Mutational analysis of a helical minibinder against a YceI-like protein

The target was a bacterial lipid/polyisoprenoid-binding YceI-like domain-containing protein. The site lay mostly on its β-strands, with contributions from nearby loops, and combined nonpolar patches with both acidic and basic side chains.

Target sequence: MKKLASTIVGVAALAGVSQAEVWNVDPAHTSIGFTVRHLVVTKVRGQFTDFAGEINWDGKDLTKGSVNFTVQAKSINTDIPKRDDHLRSADFLAVDSFPTLTFKSTKIVPGSGDNFKMTGDLTIRGVTKEVTFDCTNNGTVSAFGGTRAGFSATATINRQDFGVSWSKALDNGGLVAGNDVNLDIEVEAVKAQ

Starting binder sequence: MEQELRFIRFRLRRYRRRNGKASEAIRLLEEALRMLEKINEAGAMNEAAEEVVQRLVDIVMEL

In silico complex, binder last:
């Protein structure tokens, strides 16, 4: 049994299956952005500025790869300090209780051209929901001794689904902060050496 | 050259978003990219054009 198990492991390694490699997200060239409707007619743009992530793939077939991100909830930034304090509070992200947002891919499916869809488990404020991102493979380059790939991803989520439930109505029936959150993410990742 | 052209476009688009107003240099890079994309779509890439693409990669890596 042990001798047969070692042979099976050795045969799998010799089968020449494409090996997934770790590609580390480069925070200097990555943005985790969002927009939310404010007072019906305007949009507030924000981002998270502290995160880490990995893309595990062979550099060719992303449908056999995986993506993992961890985002520090306290790094939310809309450029207005009082608003950012409110967003960190128990009314919104409750960062003292739920310090991270996380994403773990579960399925990646090719689309037309350079597009693909990525489905995975998004956790916000301790609540996990399946979300599908519309993604683009923005190409891979080798330069300065390294290999780098670019990706874009978008999705729309409803913050109420994650328990981010603060809501205040205007006299006209609209909301001070809308429920739809548009995610706009741009990633560069570097192949680990 | 498809991978490199897409990456150049990605970097230039992001640079524009972060900096707003495009300098003349950025507009010239965008024009050169459009020309190279047309050449690639037509299947007319030669060695000289590929060298230009690699130079553009080097340039956008500094943005």
């Amino acid at each position: 049994m042990k001798k047969l198990a070692s042979t099976i492991v050795g045969v799998a390694a010799l089968a020449g299956v494409s090996q997934a490699e770790v590609w580390n997200v480069d925070p200097a060239h990555t943005s985790i952005g969002f927009t939310v409707r404010h007072l019906v007619v305007t949009k507030v743009r924000g981002q998270f500025t502290d995160f880490a992530g990995e893309i595990n793939w062979d550099g060719k077939d992303l449908t056999k790869g995986s993506v993992n991100f961890t985002v520090q909830a306290k790094s939310i930034n809309t450029d207005i300090p009082k608003r950012d304090d409110h967003l960190r509070s128990a009314d919104f992200l409750a960062v003292d209780s739920f310090p991270t947002l996380t994403f773990k891919s579960t399925k990646i499916v090719p689309g037309s051209g350079d597009n693909f869809k990525m489905t995975g488990d998004l956790t916000i404020r301790g609540v996990t929901k399946e979300v599908t991102f519309d993604c683009t493979n923005n190409g891979t380059v080798s330069a300065f001794g390294g290999t780098r790939a670019g990706f874009s991803a978008t999705a729309t989520i409803n913050r109420q689904d994650f328990g981010v439930s603060w809501s205040k109505a205007l006299d006209n029936g609209g909301l001070v902060a809308g429920n739809d959150v548009n995610l706009d993410i741009e990633v560069e990742a570097v192949k680990a050496q | 050259m498809e991978q490199e052209l897409r990456f150049i476009r990605f970097r230039l688009r992001r640079y524009r978003r972060r900096n707003g107003k495009a300098s003349e240099a950025i507009r010239l890079l965008e024009e050169a990219l459009r020309m190279l994309e047309k050449i690639n779509e037509a299947g007319a890439m030669n060695e000289a054009a590929e060298e230009v693409v690699q130079r553009l990669v080097d340039i956008v890596m500094e943005l």

The starting binder had 63 residues in three helices. Helix 1 lay along the target's strands, placing Phe7 and Phe10 near target Gly139 and Gly150 and pairing its arginines with target Asp114, Glu186 and Glu188. Helix 3 rested against target Val141, Ala143 and Phe144. All structures and binding outcomes described here were computational predictions, and none was measured. Each round mutated the best binder so far, called the template, and was judged against it.

The first round put glutamate in place of Arg6 and methionine in place of Arg18, both in helix 1, and was predicted to be strongly deleterious. Arg6 had formed a salt bridge with target Asp114, hydrogen bonded to the backbone of Asn137 and lain against Asn138 and Gly139, whereas Arg18 had only grazed target Ala28. The variant could not be placed reliably on the target. Repulsion between the new glutamate and Asp114 was a plausible cause, although the mutations were not separated. The starting binder remained the template.

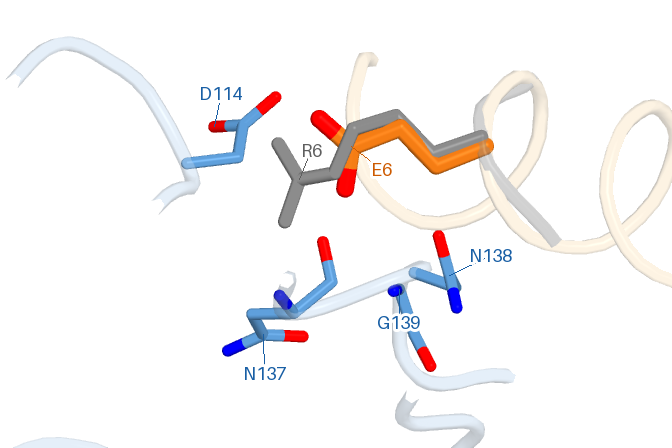
Glutamate in place of Arg6, overlaid on the template's pose near target Asp114, Asn137 and Asn138, with the old side chain gray, the new one orange and target residues blue. These views use one predicted model apiece and draw its polar contacts as dashes; only those that persist from model to model count as bonds in the text.

With tryptophan in place of Phe7 and leucine in place of Phe10, predicted affinity was far lower. Phe7 had packed against target Gly139, Val141, Arg148 and Glu188 while making a main-chain hydrogen bond with Asn138. Phe10 had covered target Asn138, Gly150, Phe151, Glu186 and Glu188. Because glycine leaves room for a ring to lie flat on a sheet, leucine may have covered the surface poorly, or tryptophan may have been too large at position 7. No dependable pose emerged to distinguish these possibilities, and both mutations were discarded.

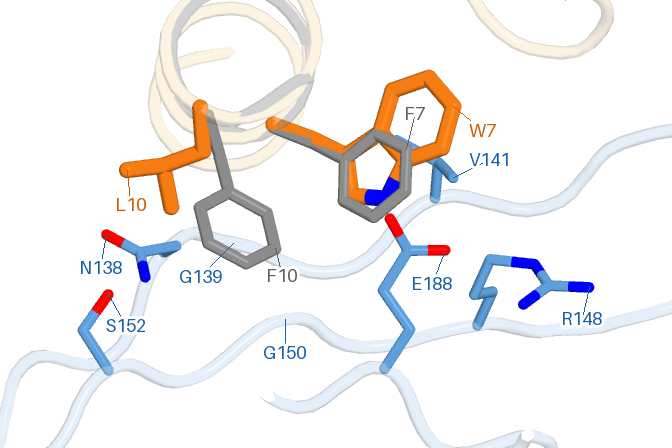
Tryptophan in place of Phe7 and leucine in place of Phe10, overlaid on the template's pose near target Gly139, Val141, Arg148 and Gly150.

Glutamate in place of Asp58, in helix 3, was predicted to be beneficial. Both side chains packed against target Phe144, so the local contact did not by itself explain the gain. Elsewhere, binder Gln54 acquired a hydrogen bond to the backbone of target Ser142, and binder Arg14 gained a salt bridge with target Glu186 while losing its packing against Glu188. The additional methylene may have let the binder settle slightly differently. This variant became the template.

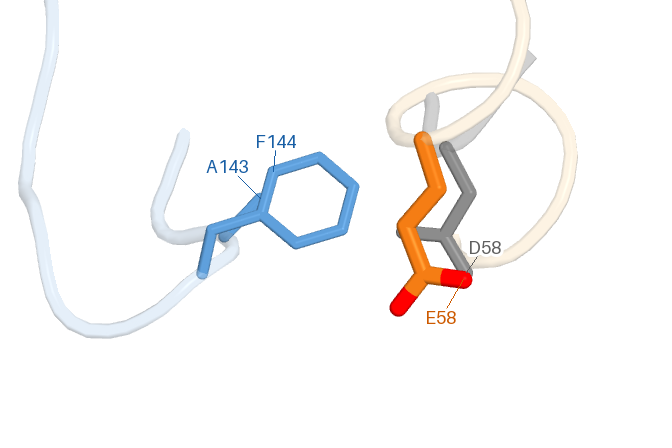
Glutamate in place of Asp58, beside target Ala143 and Phe144.

The fourth round combined tyrosine in place of Arg6 with arginine in place of Glu58, and predicted affinity fell sharply. Tyrosine could not reproduce the salt bridge with target Asp114, and arginine reversed the charge beside target Phe144. Without a credible model of the complex, neither could be singled out, but the result agreed with the first round in suggesting a need for positive charge at position 6. The template was kept.

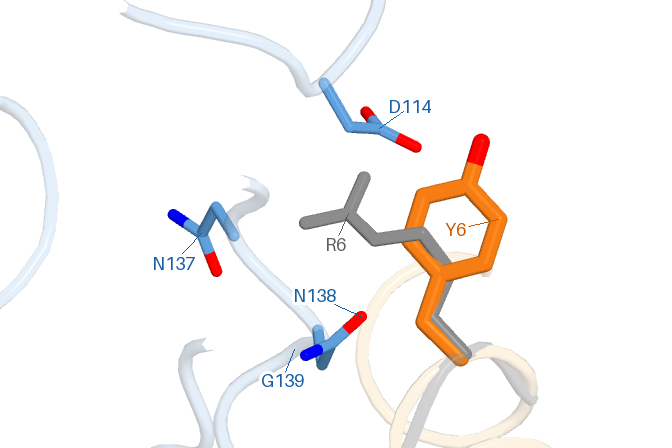
Tyrosine in place of Arg6, overlaid on the template's pose near target Asp114, Asn137 and Asn138.

Asparagine in place of Gln3, together with phenylalanine in place of Met61, was predicted to be highly deleterious. Gln3, early in helix 1, had hydrogen bonded to the backbone of target Thr140; asparagine instead packed against Gly139. Near the end of helix 3, Met61 had touched target Phe144 and Arg148, and phenylalanine added Val141 and Ala143. Binder Arg14 also lost its salt bridge with target Glu186. The missing hydrogen bond or the rigid ring may have disturbed the fit despite the broader packing, and the pair was rejected.

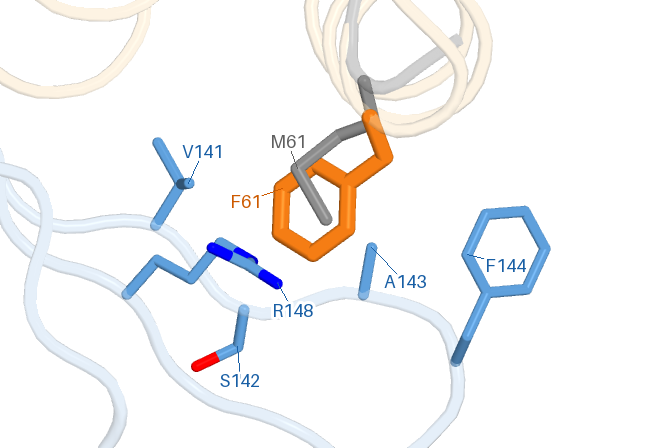
Phenylalanine in place of Met61, among target Val141, Ala143, Phe144 and Arg148.

Tryptophan in place of Phe10 and lysine in place of Arg11 gave higher predicted affinity. Tryptophan retained the packing against target Asn138, Gly150, Glu186 and Glu188 and added hydrogen bonds to Ser152 and Glu186. Its indole, which offers both a flat face and a hydrogen-bond donor, appeared well suited to this partly polar patch. Lysine preserved the salt bridge with target Glu188 and gave up a contact with His29, while avoiding the arginine's close approach to the similarly charged target Arg148. Binder Arg6 and Phe7 lost some packing. Either mutation could have supplied the gain, and both entered the template.

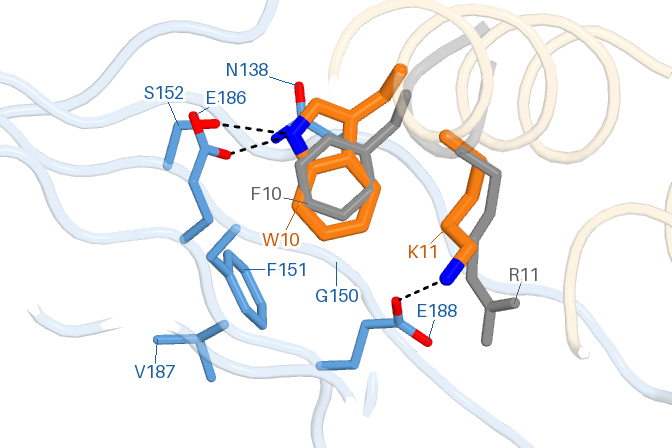
Tryptophan in place of Phe10 and lysine in place of Arg11, near target Gly150, Ser152, Glu186 and Glu188.

Serine in place of Gln3 with glutamate in place of Ala25 was predicted to be neutral. Serine kept the hydrogen bond to the backbone of target Thr140, so a long side chain was apparently unnecessary there. Position 25, in helix 2, made no persistent target contact with either residue. Neither mutation was adopted.

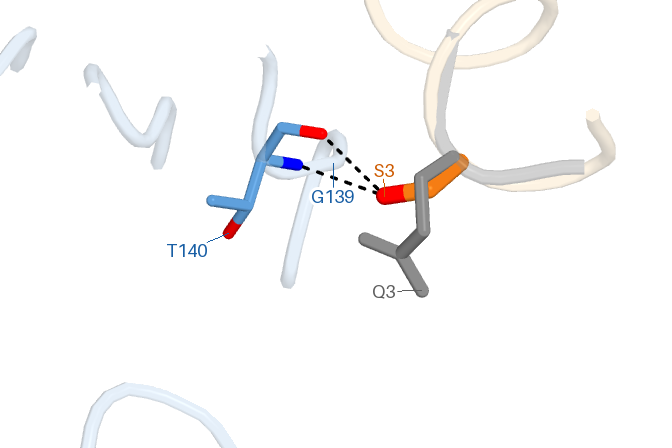
Serine in place of Gln3, beside target Gly139 and Thr140.

Leucine in place of Met61 left predicted affinity about the same. Methionine had packed against target Ala143, Phe144 and Arg148; leucine retained only Phe144 among these and made a backbone hydrogen bond to target His29. Binder Phe7 lost contact with target Arg148. A moderately sized aliphatic side chain against Phe144 thus seemed sufficient, but the template kept methionine.

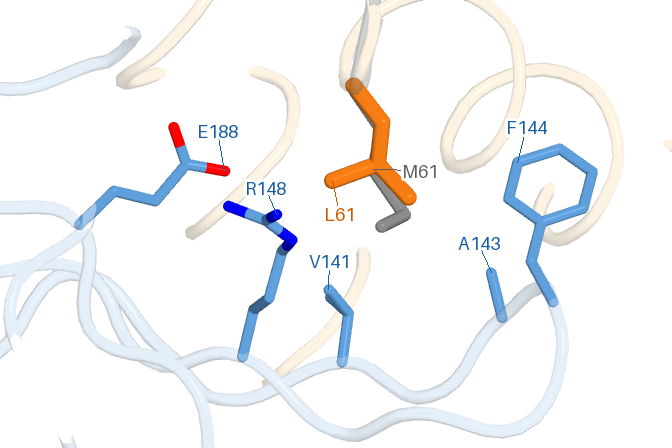
Leucine in place of Met61, near target Ala143, Phe144 and Arg148.

In the ninth round, lysine in place of Arg17 was predicted to be neutral. The salt bridge from this helix 1 position moved from target Glu186 to Asp184. These neighboring carboxylates apparently offered comparable partners for a flexible basic side chain, and arginine was retained.

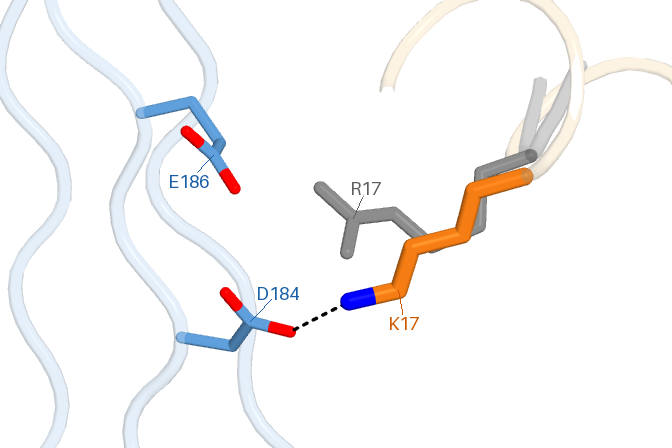
Lysine in place of Arg17, near target Asp184 and Glu186.

Combining lysine in place of Arg17 with leucine in place of Met61 also produced no appreciable change in predicted affinity. Lysine again paired with target Asp184, and leucine packed only against Phe144. Binder Phe7 exchanged its contact with target Arg148 for one with Glu188, while binder Arg14 lost its salt bridge to Glu188. The interface seemed able to absorb these rearrangements, and the template stood.

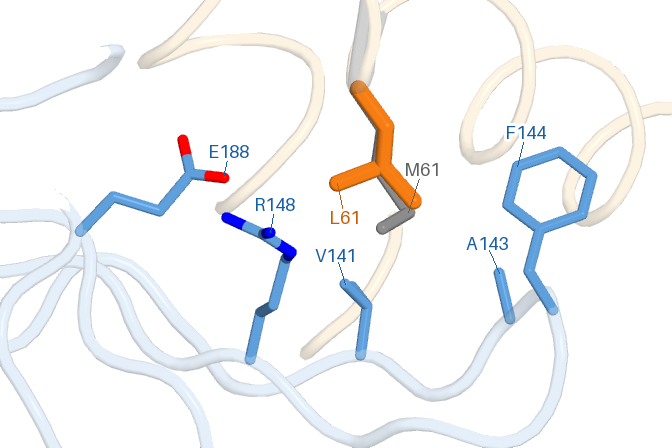
Leucine in place of Met61 in the variant carrying Lys17, near target Phe144, Arg148 and Glu188.

Serine in place of Gln3 and leucine in place of Met61 were together predicted to be neutral. The hydrogen bond to target Thr140 and the packing against Phe144 persisted. Binder Phe7 gained contact with target Gly139 and lost Arg148, and the salt bridge between binder Arg14 and target Glu188 again disappeared, suggesting that this particular pairing was dispensable. The variant was not carried forward.

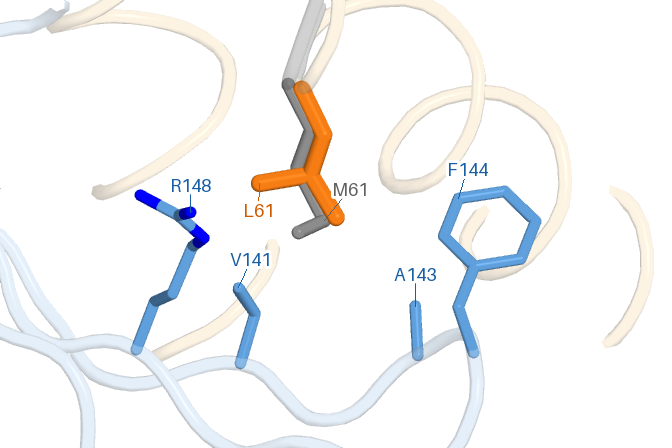
Leucine in place of Met61 in the variant carrying Ser3, near target Ala143, Phe144 and Arg148.

Predicted affinity was similarly unaffected by serine in place of Gln3 with lysine in place of Arg17. Serine still bonded to the backbone of target Thr140, but lysine now only brushed Asp184 and Glu186. Since the salt bridge was lost without evident cost, position 17 probably contributed little. The template was unchanged.

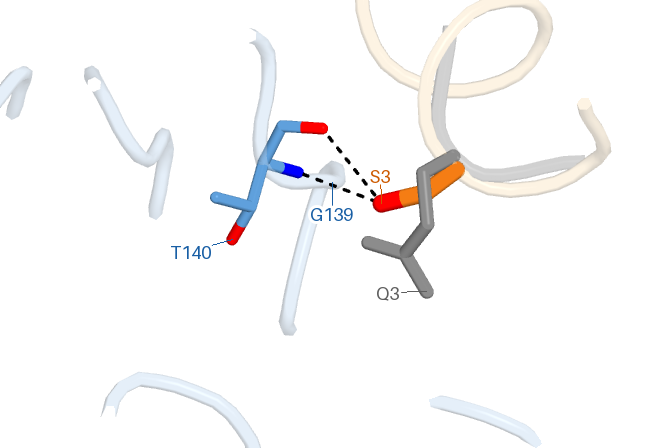
Serine in place of Gln3 in the variant carrying Lys17, beside target Gly139 and Thr140.

Tested alone, serine in place of Gln3 was predicted to be neutral. Its hydrogen bond to the backbone of target Thr140 matched that of glutamine, indicating that the earlier serine combinations had probably not concealed a gain. Glutamine stayed in the template.

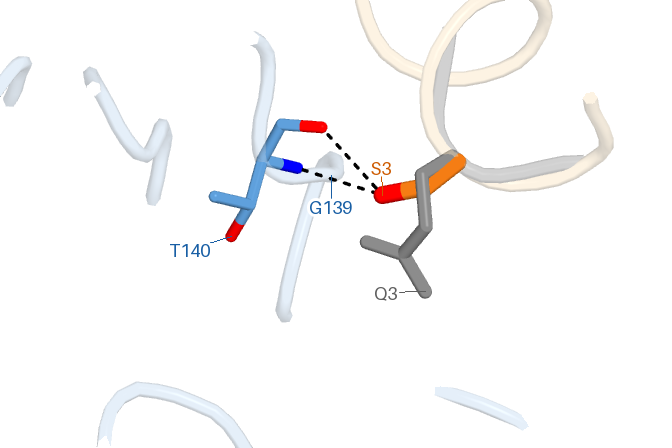
Serine alone in place of Gln3, beside target Gly139 and Thr140.

Serine in place of Gln3 with glutamine in place of binder Leu29 likewise left predicted affinity essentially level. The bond to target Thr140 remained, and binder Phe7 picked up contact with target Gly139. Like position 25, binder position 29 lay in helix 2 without lasting contact with the target, which probably explained its tolerance. Neither mutation was kept.

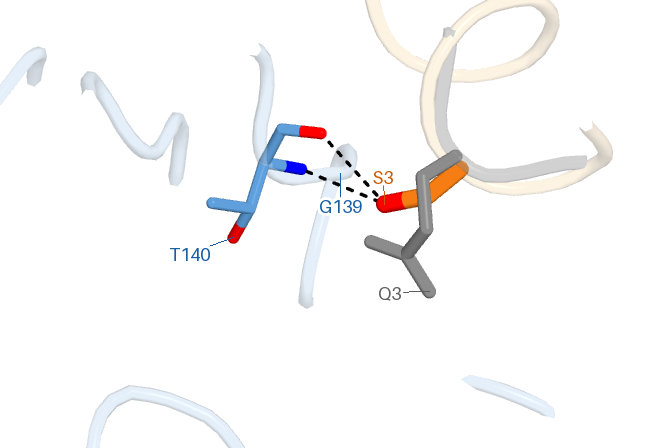
Serine in place of Gln3 in the variant carrying Gln29, beside target Gly139 and Thr140.

Leucine in place of Phe7 and threonine in place of Arg14 lowered predicted affinity greatly. Phe7 had packed against target Val141 and Arg148, while Arg14 had hydrogen bonded to the backbone of target His29, lain against Glu186 and paired with Glu188. Leucine lacked the flat ring, and threonine lacked both reach and charge. Either loss could have mattered, but the variant's position on the target was too uncertain to tell. It was discarded.

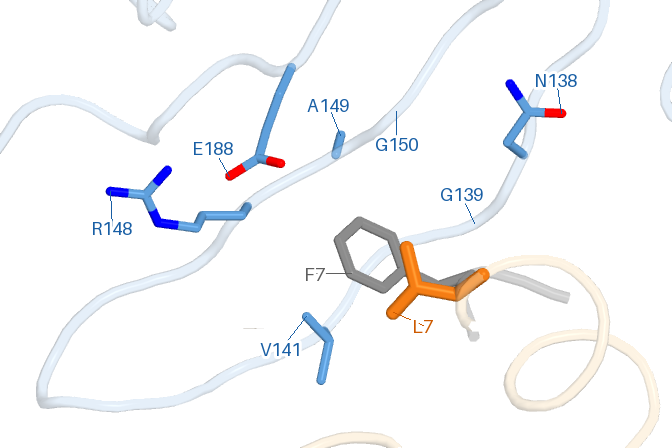
Leucine in place of Phe7, near target Asn138, Gly139, Val141 and Arg148.

Arginine in place of Phe7 with aspartate in place of Glu62 was predicted to be severely deleterious. Glu62, at the end of helix 3, had made only marginal contact with target His29, so position 7 was the likelier cause. Arginine there would have brought a charge against the nonpolar target Val141 and close to the positive Arg148. No convincing pose was obtained, and the template was retained.

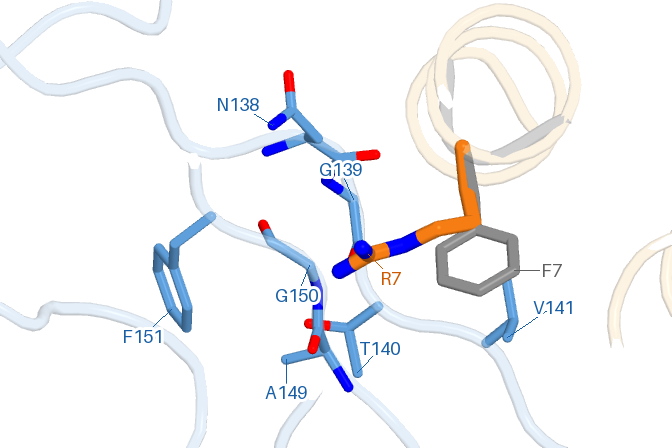
Arginine in place of Phe7, overlaid on the template's pose near target Asn138, Gly139 and Val141.

The best design overall was therefore the template from the sixth round, carrying glutamate in place of Asp58, tryptophan in place of Phe10 and lysine in place of Arg11. Its interface was modelled with confidence, and its predicted affinity was far higher than that of the starting binder.

Final binder sequence: MEQELRFIRWKLRRYRRRNGKASEAIRLLEEALRMLEKINEAGAMNEAAEEVVQRLVEIVMEL

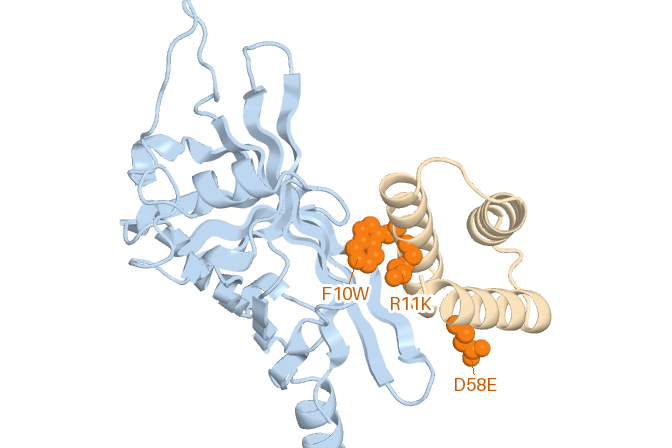
The final complex, with the target pale blue, the binder pale orange and the side chains that differ from the start as orange spheres.

Taken together, the predictions favored an aromatic center on helix 1 flanked by basic residues. Phenylalanine suited binder position 7, against target Val141 and Arg148, and tryptophan suited position 10, over target Gly150 and within hydrogen-bonding reach of Ser152 and Glu186. Binder Arg6 complemented target Asp114, while Lys11 and Arg14 faced the acidic patch at target Glu186 and Glu188. On helix 3, glutamate was preferred to aspartate at position 58, and methionine or leucine served at position 61, both positions packing against target Phe144. Position 3 accepted glutamine or serine, each bonding to the backbone of target Thr140, and position 17 accepted arginine or lysine; the helix 2 mutations offered no predicted gain. The changes to avoid were replacing Phe7, removing the charge at position 6 or 14, and introducing leucine at 10, asparagine at 3, arginine at 58 or phenylalanine at 61, although each was disfavored only in combination with another mutation.